# Designing a minibinder against DNA polymerase III subunit beta

How can a small protein grip a surface that is both oily and charged? This site on DNA polymerase III subunit beta from Chromatiaceae mixes hydrophobic side chains (F61, I62, L66, Y73, L76) with acidic ones (D47, D49, D69, D70, D74). A binder must cover the first kind without stranding the second away from water. All structures and outcomes here come from computation, not measurement.

Target sequence: MGAAMTPDSLTLDAARRFLDTVASLYPFRQAWLFGSRARGDARPDSDLDIALLLKGPRGAFIPAKLALDDLAYDVLLETGIHIQPLPLWQDDWDLPETFPNPALIAAIRREGVPL

Starting binder, 86 residues: MKRKKFNYIVKLGDEAFRLEGDGPDPGEPFEVLIWLLGEDNPDEEKVYRFRALSERQVISIVKRIAEEMGYDADDVTVELLEVLEE

Modelled complex:
């Protein structure tokens, strides 16, 4: 038990499965749990929000988001946990005002749990 | 075997989008066609594909995309318009 805010074992298993699959296809620099599960106020049916800081130059957001959702689908089938990935690139992280919803970046900086 | 087409309207504030799904079974790809209503640019249509197990999953994904685009997810509504068999 290394973190002050530790998700339950089912949540951690789902996150690990997802990140292992993503890493082989979409190399990332860092991942965070964010949202209600990071704050500790999740309901049993809350999504598992995971932000991914992808390596490389900025790609097209919607295609990347949907590709990650397709990978999360396999985890949903295996675990029953619905993962909601958020792809980010370094510029989104460094210059959040250029991201369509800067509040998401701010929330991850404030509340994100490193995975 | 006949395939079913599912059409949804998604409202984001004053804007609306059409979504189309295609398939007889859960887990087959939906094609998501995203338009801003009021825009007259058919060549700007995006056809995006993802797999979904249920209407609930489609709604959840659409709400997250809306939030990432800067809309309030609480303002998102999704209505089934029609089911067509082909």

The binder meets the site mainly through strand 4, the loop after it, and helix 1. Each variant is made from, and compared with, the parent, the best design so far. Mutations are always in the binder; target residues are identified as such.

## 1. R51P/L53I/I61G

R51, on strand 4, forms salt bridges with target D70 and D74. Loop residue L53 packs against target Y73, L76 and L77, and helix residue I61 grazes target L66, D69 and H82. Does this variant weaken or strengthen the predicted association?

Result: Weakens it. No reliable bound structure emerges. Proline removes the charge and suits strands poorly, while glycine may loosen the helix, but the effects cannot be separated.

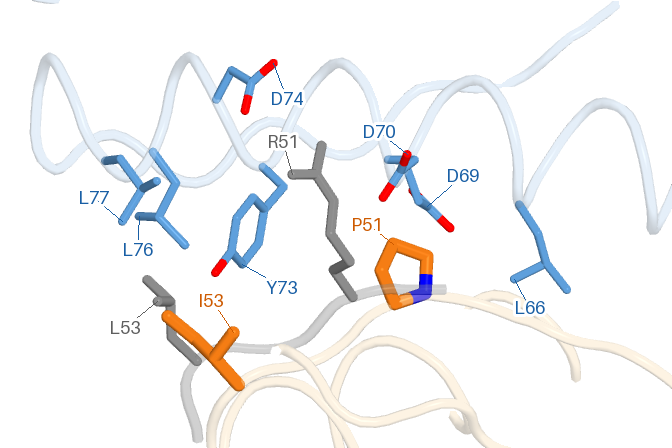
R51P and L53I overlaid on the parent's pose near target D70, Y73 and D74, with old side chains gray, new ones orange and target residues blue. Throughout, dashed lines are the polar contacts of just the one model drawn; some don't hold up in repeat predictions, and the text doesn't count them.

## 2. A52L

A52, on strand 4, only brushes target Y73. Does A52L help or hurt predicted binding?

Result: Hurts. The model cannot place the binder with confidence. Leucine may be too bulky here, though the contacts do not establish why.

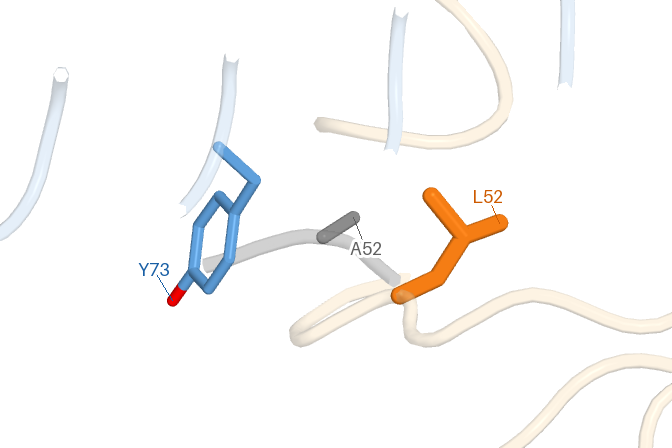
A52L beside target Y73.

## 3. E67Q/E68K/G70N

On helix 1, E67 hydrogen-bonds through its backbone to target N101, and E68 lies against target F61, K65, L86 and L104. Loop residue G70 skims target P100 and N101. Does this variant have better predicted affinity than the parent?

Result: No, far poorer. The binding mode becomes uncertain. A lysine beside target K65 could be repelled, although either other mutation may contribute.

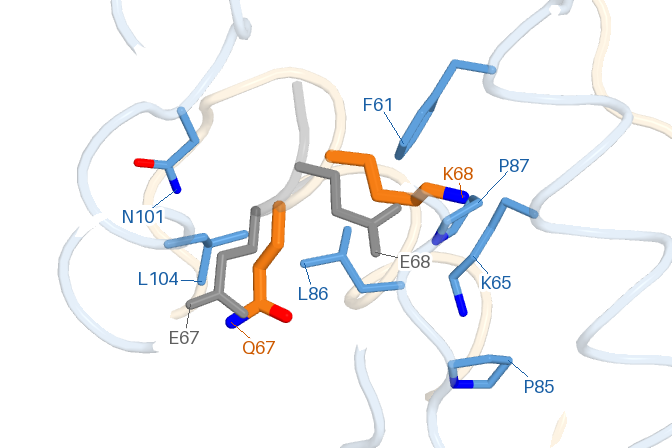
E68K and E67Q overlaid on the parent's pose near target F61, K65 and N101.

## 4. G70Y

G70 follows helix 1, just within reach of target P100 and N101. Is predicted binding stronger or weaker with G70Y?

Result: Weaker. No dependable complex is found. Glycine may permit a turn that tyrosine strains, or the ring may lack room.

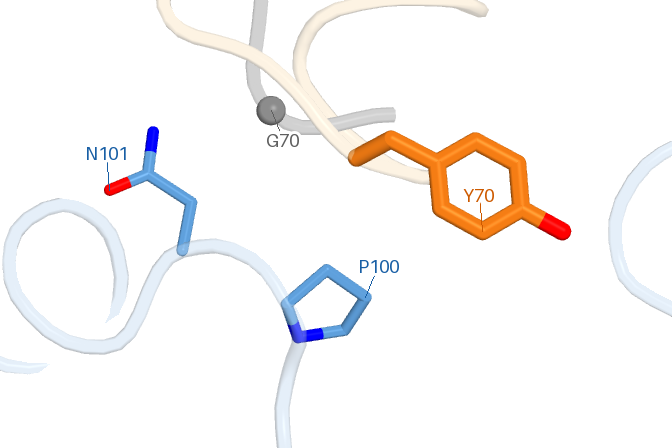
G70Y near target P100 and N101.

## 5. R56A/Q57H/E68Q

All three lie on helix 1. R56 has no lasting target contact, Q57 grazes target Y73, L76 and H82, and E68 rests against target F61, K65, L86 and L104. Does this variant weaken or strengthen the modelled association?

Result: Strengthens it, and this becomes the parent. H57 packs against target Y73 and H82 and hydrogen-bonds to the latter. Q68 hydrogen-bonds to the backbone of target P85, while A56 makes no contact. A neutral amide probably suits this largely hydrophobic patch better than a carboxylate, but no mutation is tested alone.

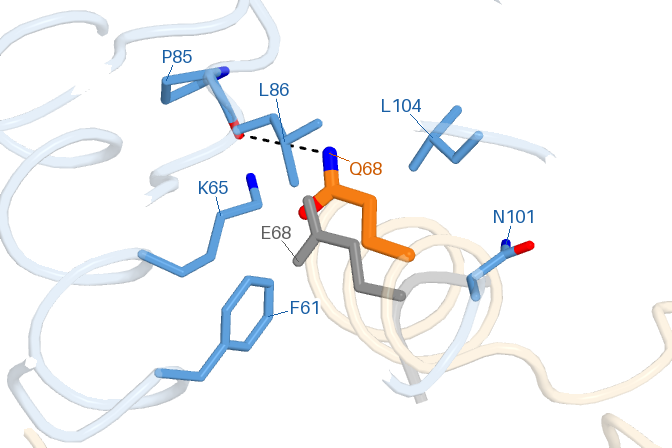
E68Q among target F61, K65, P85, L86 and L104.

## 6. I61T/R64K

On helix 1, I61 now packs against target D69, while R64 pairs with target D47 and D49 and leans on target Q84. Does I61T/R64K help or hurt predicted binding?

Result: Neither, so the parent stays. T61 makes only glancing contacts. K64 keeps the target D49 salt bridge and Q84 packing, suggesting that one charge pair can suffice.

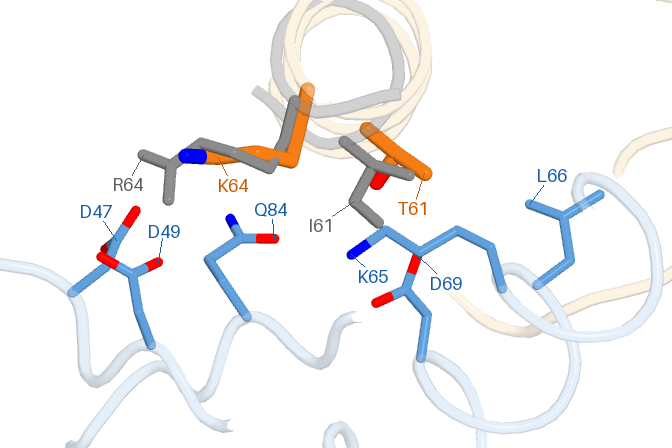
R64K and I61T near target D47, D49, D69 and Q84.

## 7. A52M/R64Y/Q68E

A52 brushes target Y73, R64 pairs with target D47 and D49, and Q68 bonds to the backbone of target P85. Is the computed affinity better than the parent's?

Result: No, much poorer, with no trustworthy placement. Lost salt bridges, bulk at 52 and the returning carboxylate, which cannot donate that hydrogen bond, are all plausible causes.

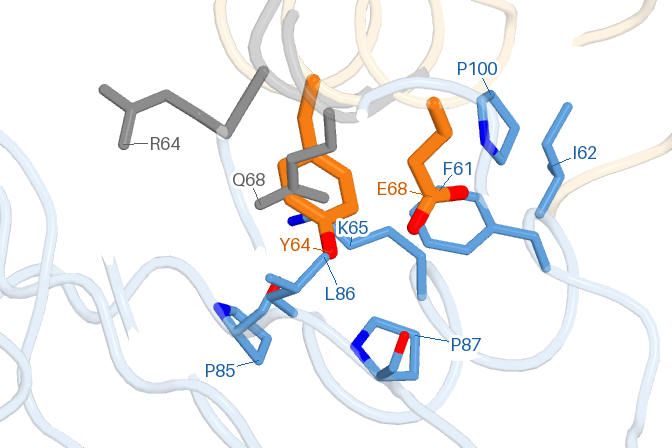
Q68E and R64Y overlaid on the parent's pose near target F61, K65, P85 and L86.

## 8. I34L/L53F/M69F

I34, on strand 3, has no regular target contact. L53 covers target Y73 and L76, and M69, on helix 1, covers target F61 and I62. Is this variant's predicted binding stronger or weaker?

Result: Weaker. F53 keeps the same partners and F69 adds target P100. However, Q68 trades target P85, L86 and L104 for F99 and N101. The neighboring ring may push it out of place.

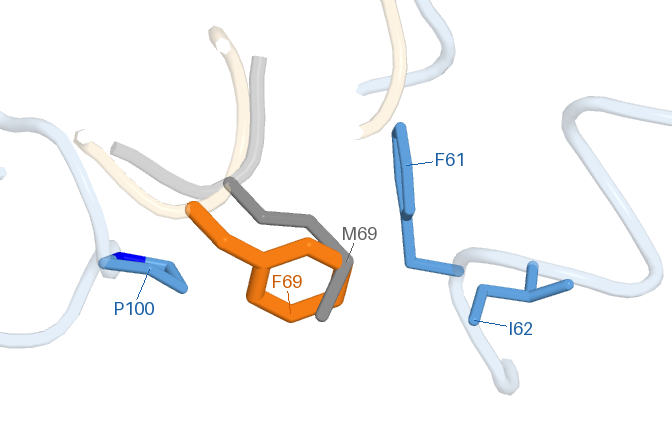
M69F beside target F61, I62 and P100.

## 9. D22I/V58A

Neither D22, on strand 2, nor V58, on helix 1, touches the target consistently. Does this variant weaken or strengthen the predicted association?

Result: Strengthens it, and both mutations are kept. Neither new residue forms a stable contact, so the interface offers no explanation. The binder's fold may benefit, since isoleucine favors strands and alanine favors helices.

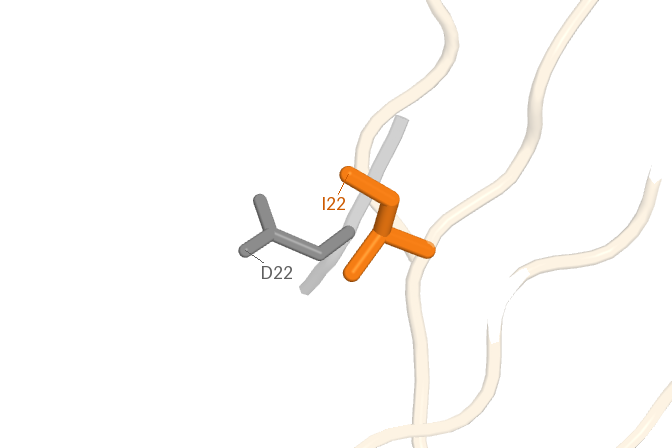
D22I, with no target residue close enough to draw.

## 10. K46E/I61T

K46 sits in a loop without a settled target partner, and I61 rests on target D69. Does K46E/I61T help or hurt modelled binding?

Result: Hurts. T61 only grazes the target, and H57 loses target H82, although Q68 gains a hydrogen bond to target K65. I61T appeared harmless in variant 6, so the charge reversal near an acidic site is a suspect, though E46 makes no steady contact.

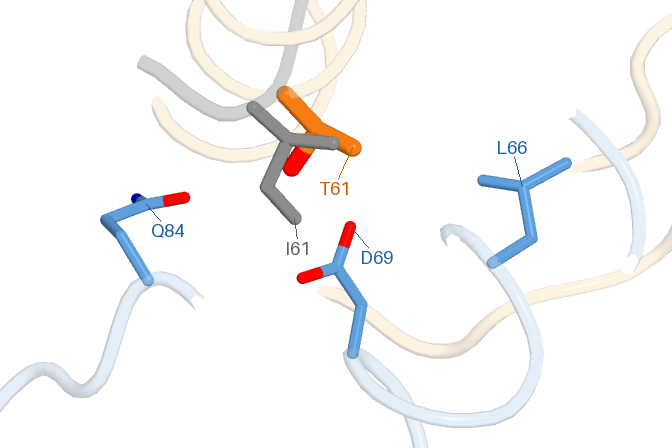
I61T near target L66, D69 and Q84.

## 11. Y48M/R51F

On strand 4, Y48 covers target I62, P63 and L66, while R51 bridges target D70 and D74 and lies against Y73. Does this variant improve on the parent's predicted affinity?

Result: No, it is far poorer. The model finds no convincing complex. Phenylalanine cannot pair with aspartates, and methionine lacks tyrosine's flat face; either loss could matter.

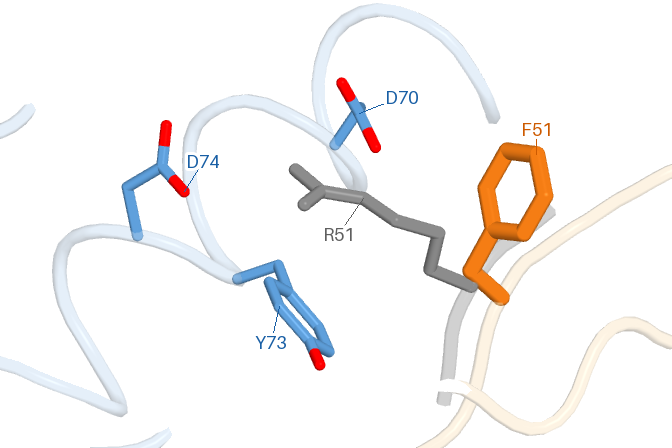
R51F overlaid on the parent's pose beside target D70, Y73 and D74.

## 12. I9K/M69L/V78F

I9 and V78, on strands 1 and 5, lack persistent target contacts. M69 now only skims target F61, I62 and P100. Is predicted binding stronger or weaker?

Result: Stronger, giving a new parent. L69 packs against target F61 and P100, while K9 and F78 remain outside the interface. R51 and Q68 gain backbone hydrogen bonds to target D70 and N101, respectively, although H57 loses target H82 and L53 loses target L77. Leucine may seat the helix better, but the credit belongs to the set.

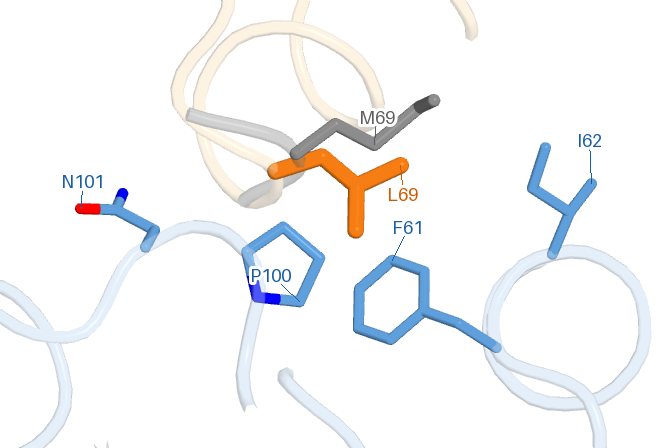
M69L among target F61, I62, P100 and N101.

## 13. R51K/I61E

R51 hydrogen-bonds to target D70 and forms salt bridges with both it and D74. I61 brushes target L66 and D69. Does this variant weaken or strengthen the computed association?

Result: Weakens it. K51 keeps the salt bridge to target D74 but not to D70. E61 hydrogen-bonds to target H82 and Q84, yet sits close to the like charge of D69. Repulsion and lysine's less versatile tip probably outweigh the new bonds.

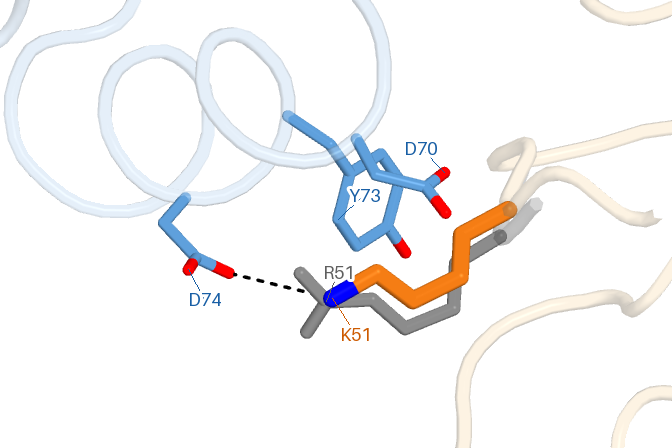
R51K beside target D70, Y73 and D74.

## 14. R51A/L53Y/L69N

R51 holds target D70 and D74, L53 covers target Y73 and L76, and L69 covers target F61 and P100. Does this combination help or hurt predicted binding?

Result: Hurts greatly, leaving no credible bound arrangement. Alanine cannot form salt bridges and asparagine is a poor match for a hydrophobic patch, so several contacts probably fail together.

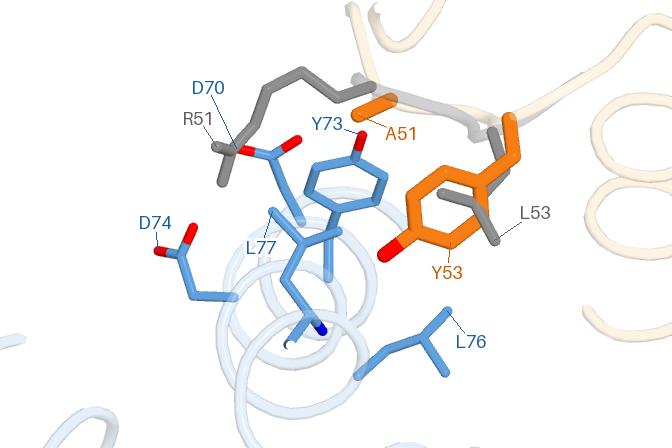
R51A and L53Y overlaid on the parent's pose near target D70, Y73, D74 and L76.

## 15. F50L/L53I/L69V

F50, on strand 4, packs against target L66. L53 meets target Y73 and L76, and L69 meets target F61 and P100. Is predicted affinity better than the parent's?

Result: No, poorer. I53 keeps its partners, but L50 makes only light contact, V69 loses target P100, and Q68 loses its backbone bond to target N101. The smaller side chains seem to underfill the interface.

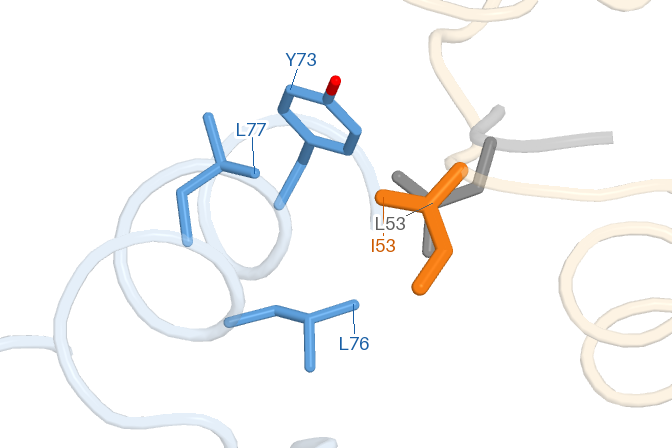
L53I beside target Y73, L76 and L77.

## 16. F17V/R51H/I61A

F17, on strand 2, grazes target I62. R51 pairs with target D70 and D74, and I61 skims target L66 and D69. Is modelled binding stronger or weaker?

Result: Much weaker. V17 and A61 fall out of contact. H51 still hydrogen-bonds to target D70 and packs against Y73, but both salt bridges disappear. Histidine is short and mostly uncharged, which likely explains part of the drop.

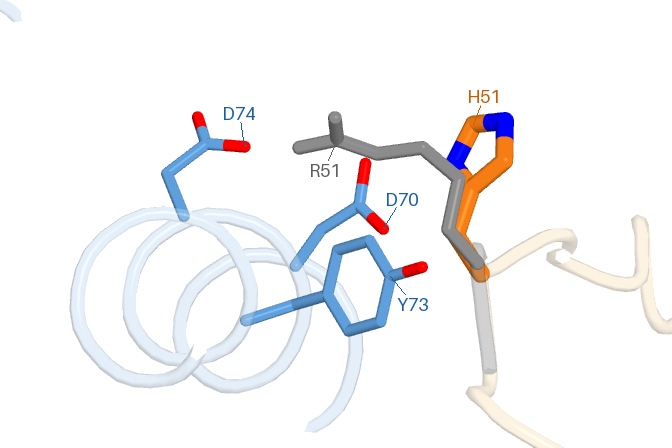
R51H beside target D70, Y73 and D74.

## 17. L12K/R64L/E67L

L12, on strand 1, brushes target I62. R64 pairs with target D47 and D49, and E67's backbone bonds to target N101. Does this variant weaken or strengthen the predicted association?

Result: Weakens it sharply. K12 loses contact, while L67 keeps the backbone bond. L64 packs against target K65, Q84 and L86, but this apparently cannot replace charge pairing. Lysine at 12 may also disturb the fold.

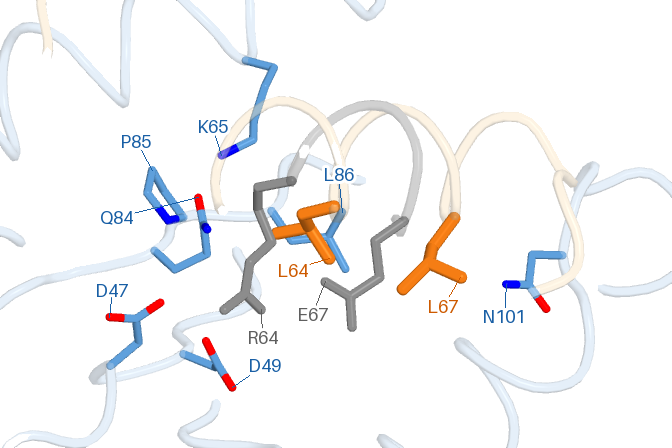
R64L and E67L near target D47, D49, Q84 and N101.

## 18. A52N/R64A

A52 lightly touches target Y73, and R64 engages target D47, D49 and Q84. Does A52N/R64A help or hurt predicted binding?

Result: Hurts. N52 still only grazes target Y73, which loses contact with binder P29. A64 has no salt bridges. Given the tolerance of lysine in variant 6, the missing positive charge is a likely cause, though N52 may contribute.

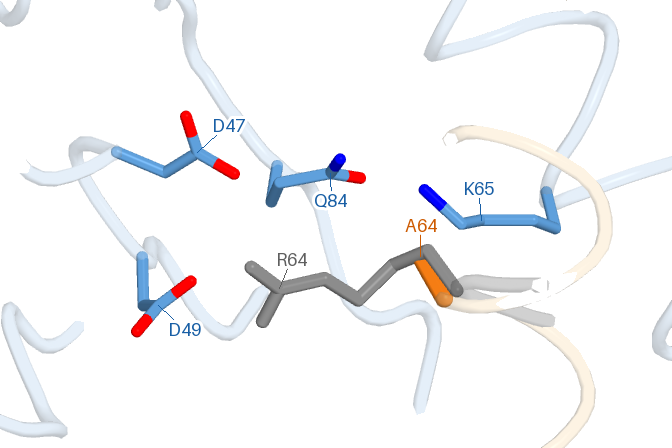
R64A near target D47, D49, K65 and Q84.

## 19. F17Y

F17 sits at the edge of the interface, just reaching target I62. Does F17Y give better predicted affinity than the parent has?

Result: Yes, better, and it is kept. Y17 packs against target I62, and Q68 regains contact with target F61. The added hydroxyl shows no hydrogen bond to the target, so the gain probably comes from closer packing.

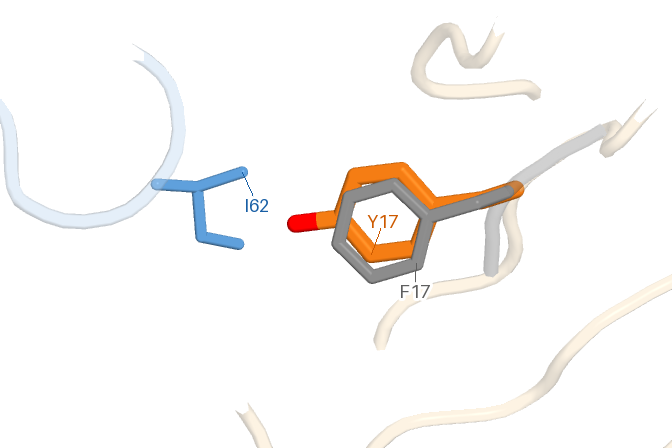
F17Y beside target I62.

## What this target wants from a binder

The best design is variant 19, carrying I9K/F17Y/D22I/R56A/Q57H/V58A/E68Q/M69L/V78F. It is predicted to bind far better than the starting design, with a confidently modelled interface.

Final sequence: MKRKKFNYKVKLGDEAYRLEGIGPDPGEPFEVLIWLLGEDNPDEEKVYRFRALSEAHAISIVKRIAEQLGYDADDVTFELLEVLEE

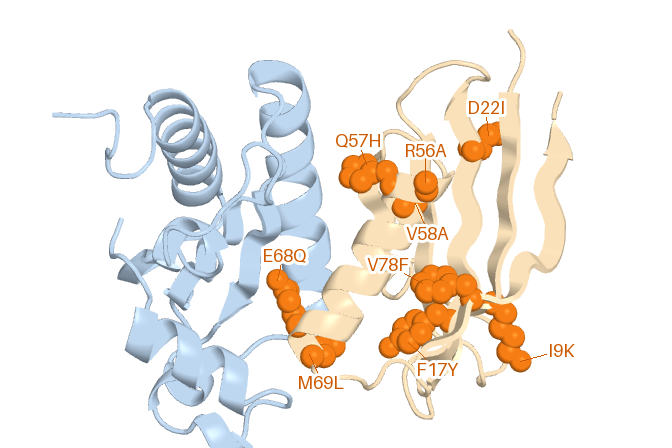
The whole final complex, with the target pale blue, the binder pale orange and side chains that differ from the start as orange spheres.

The predictions favor two positive anchors. Arginine at binder position 51 pairs with target D70 and D74, and every variant replacing it fares worse, though always alongside other mutations. Position 64 wants arginine, or possibly lysine, facing target D47 and D49.

Around these, the predictions favor well-fitted hydrophobic side chains. Binder Y17, Y48, F50 and I65 cover the patch formed by target I62, P63 and L66. Binder L53 covers target Y73 and L76, and binder L69 meets target F61 and P100. At binder position 68, neutral glutamine packs against target F61, L86 and L104 while hydrogen-bonding to the backbone of P85.

In the binder, the predictions argue against removing either positive anchor, enlarging A52 or G70, placing a charge at 68 or an acid at 61, and shrinking F50 or L69. Only the cautions at 52 and 70 rest on single mutations; the others are inferred from combinations.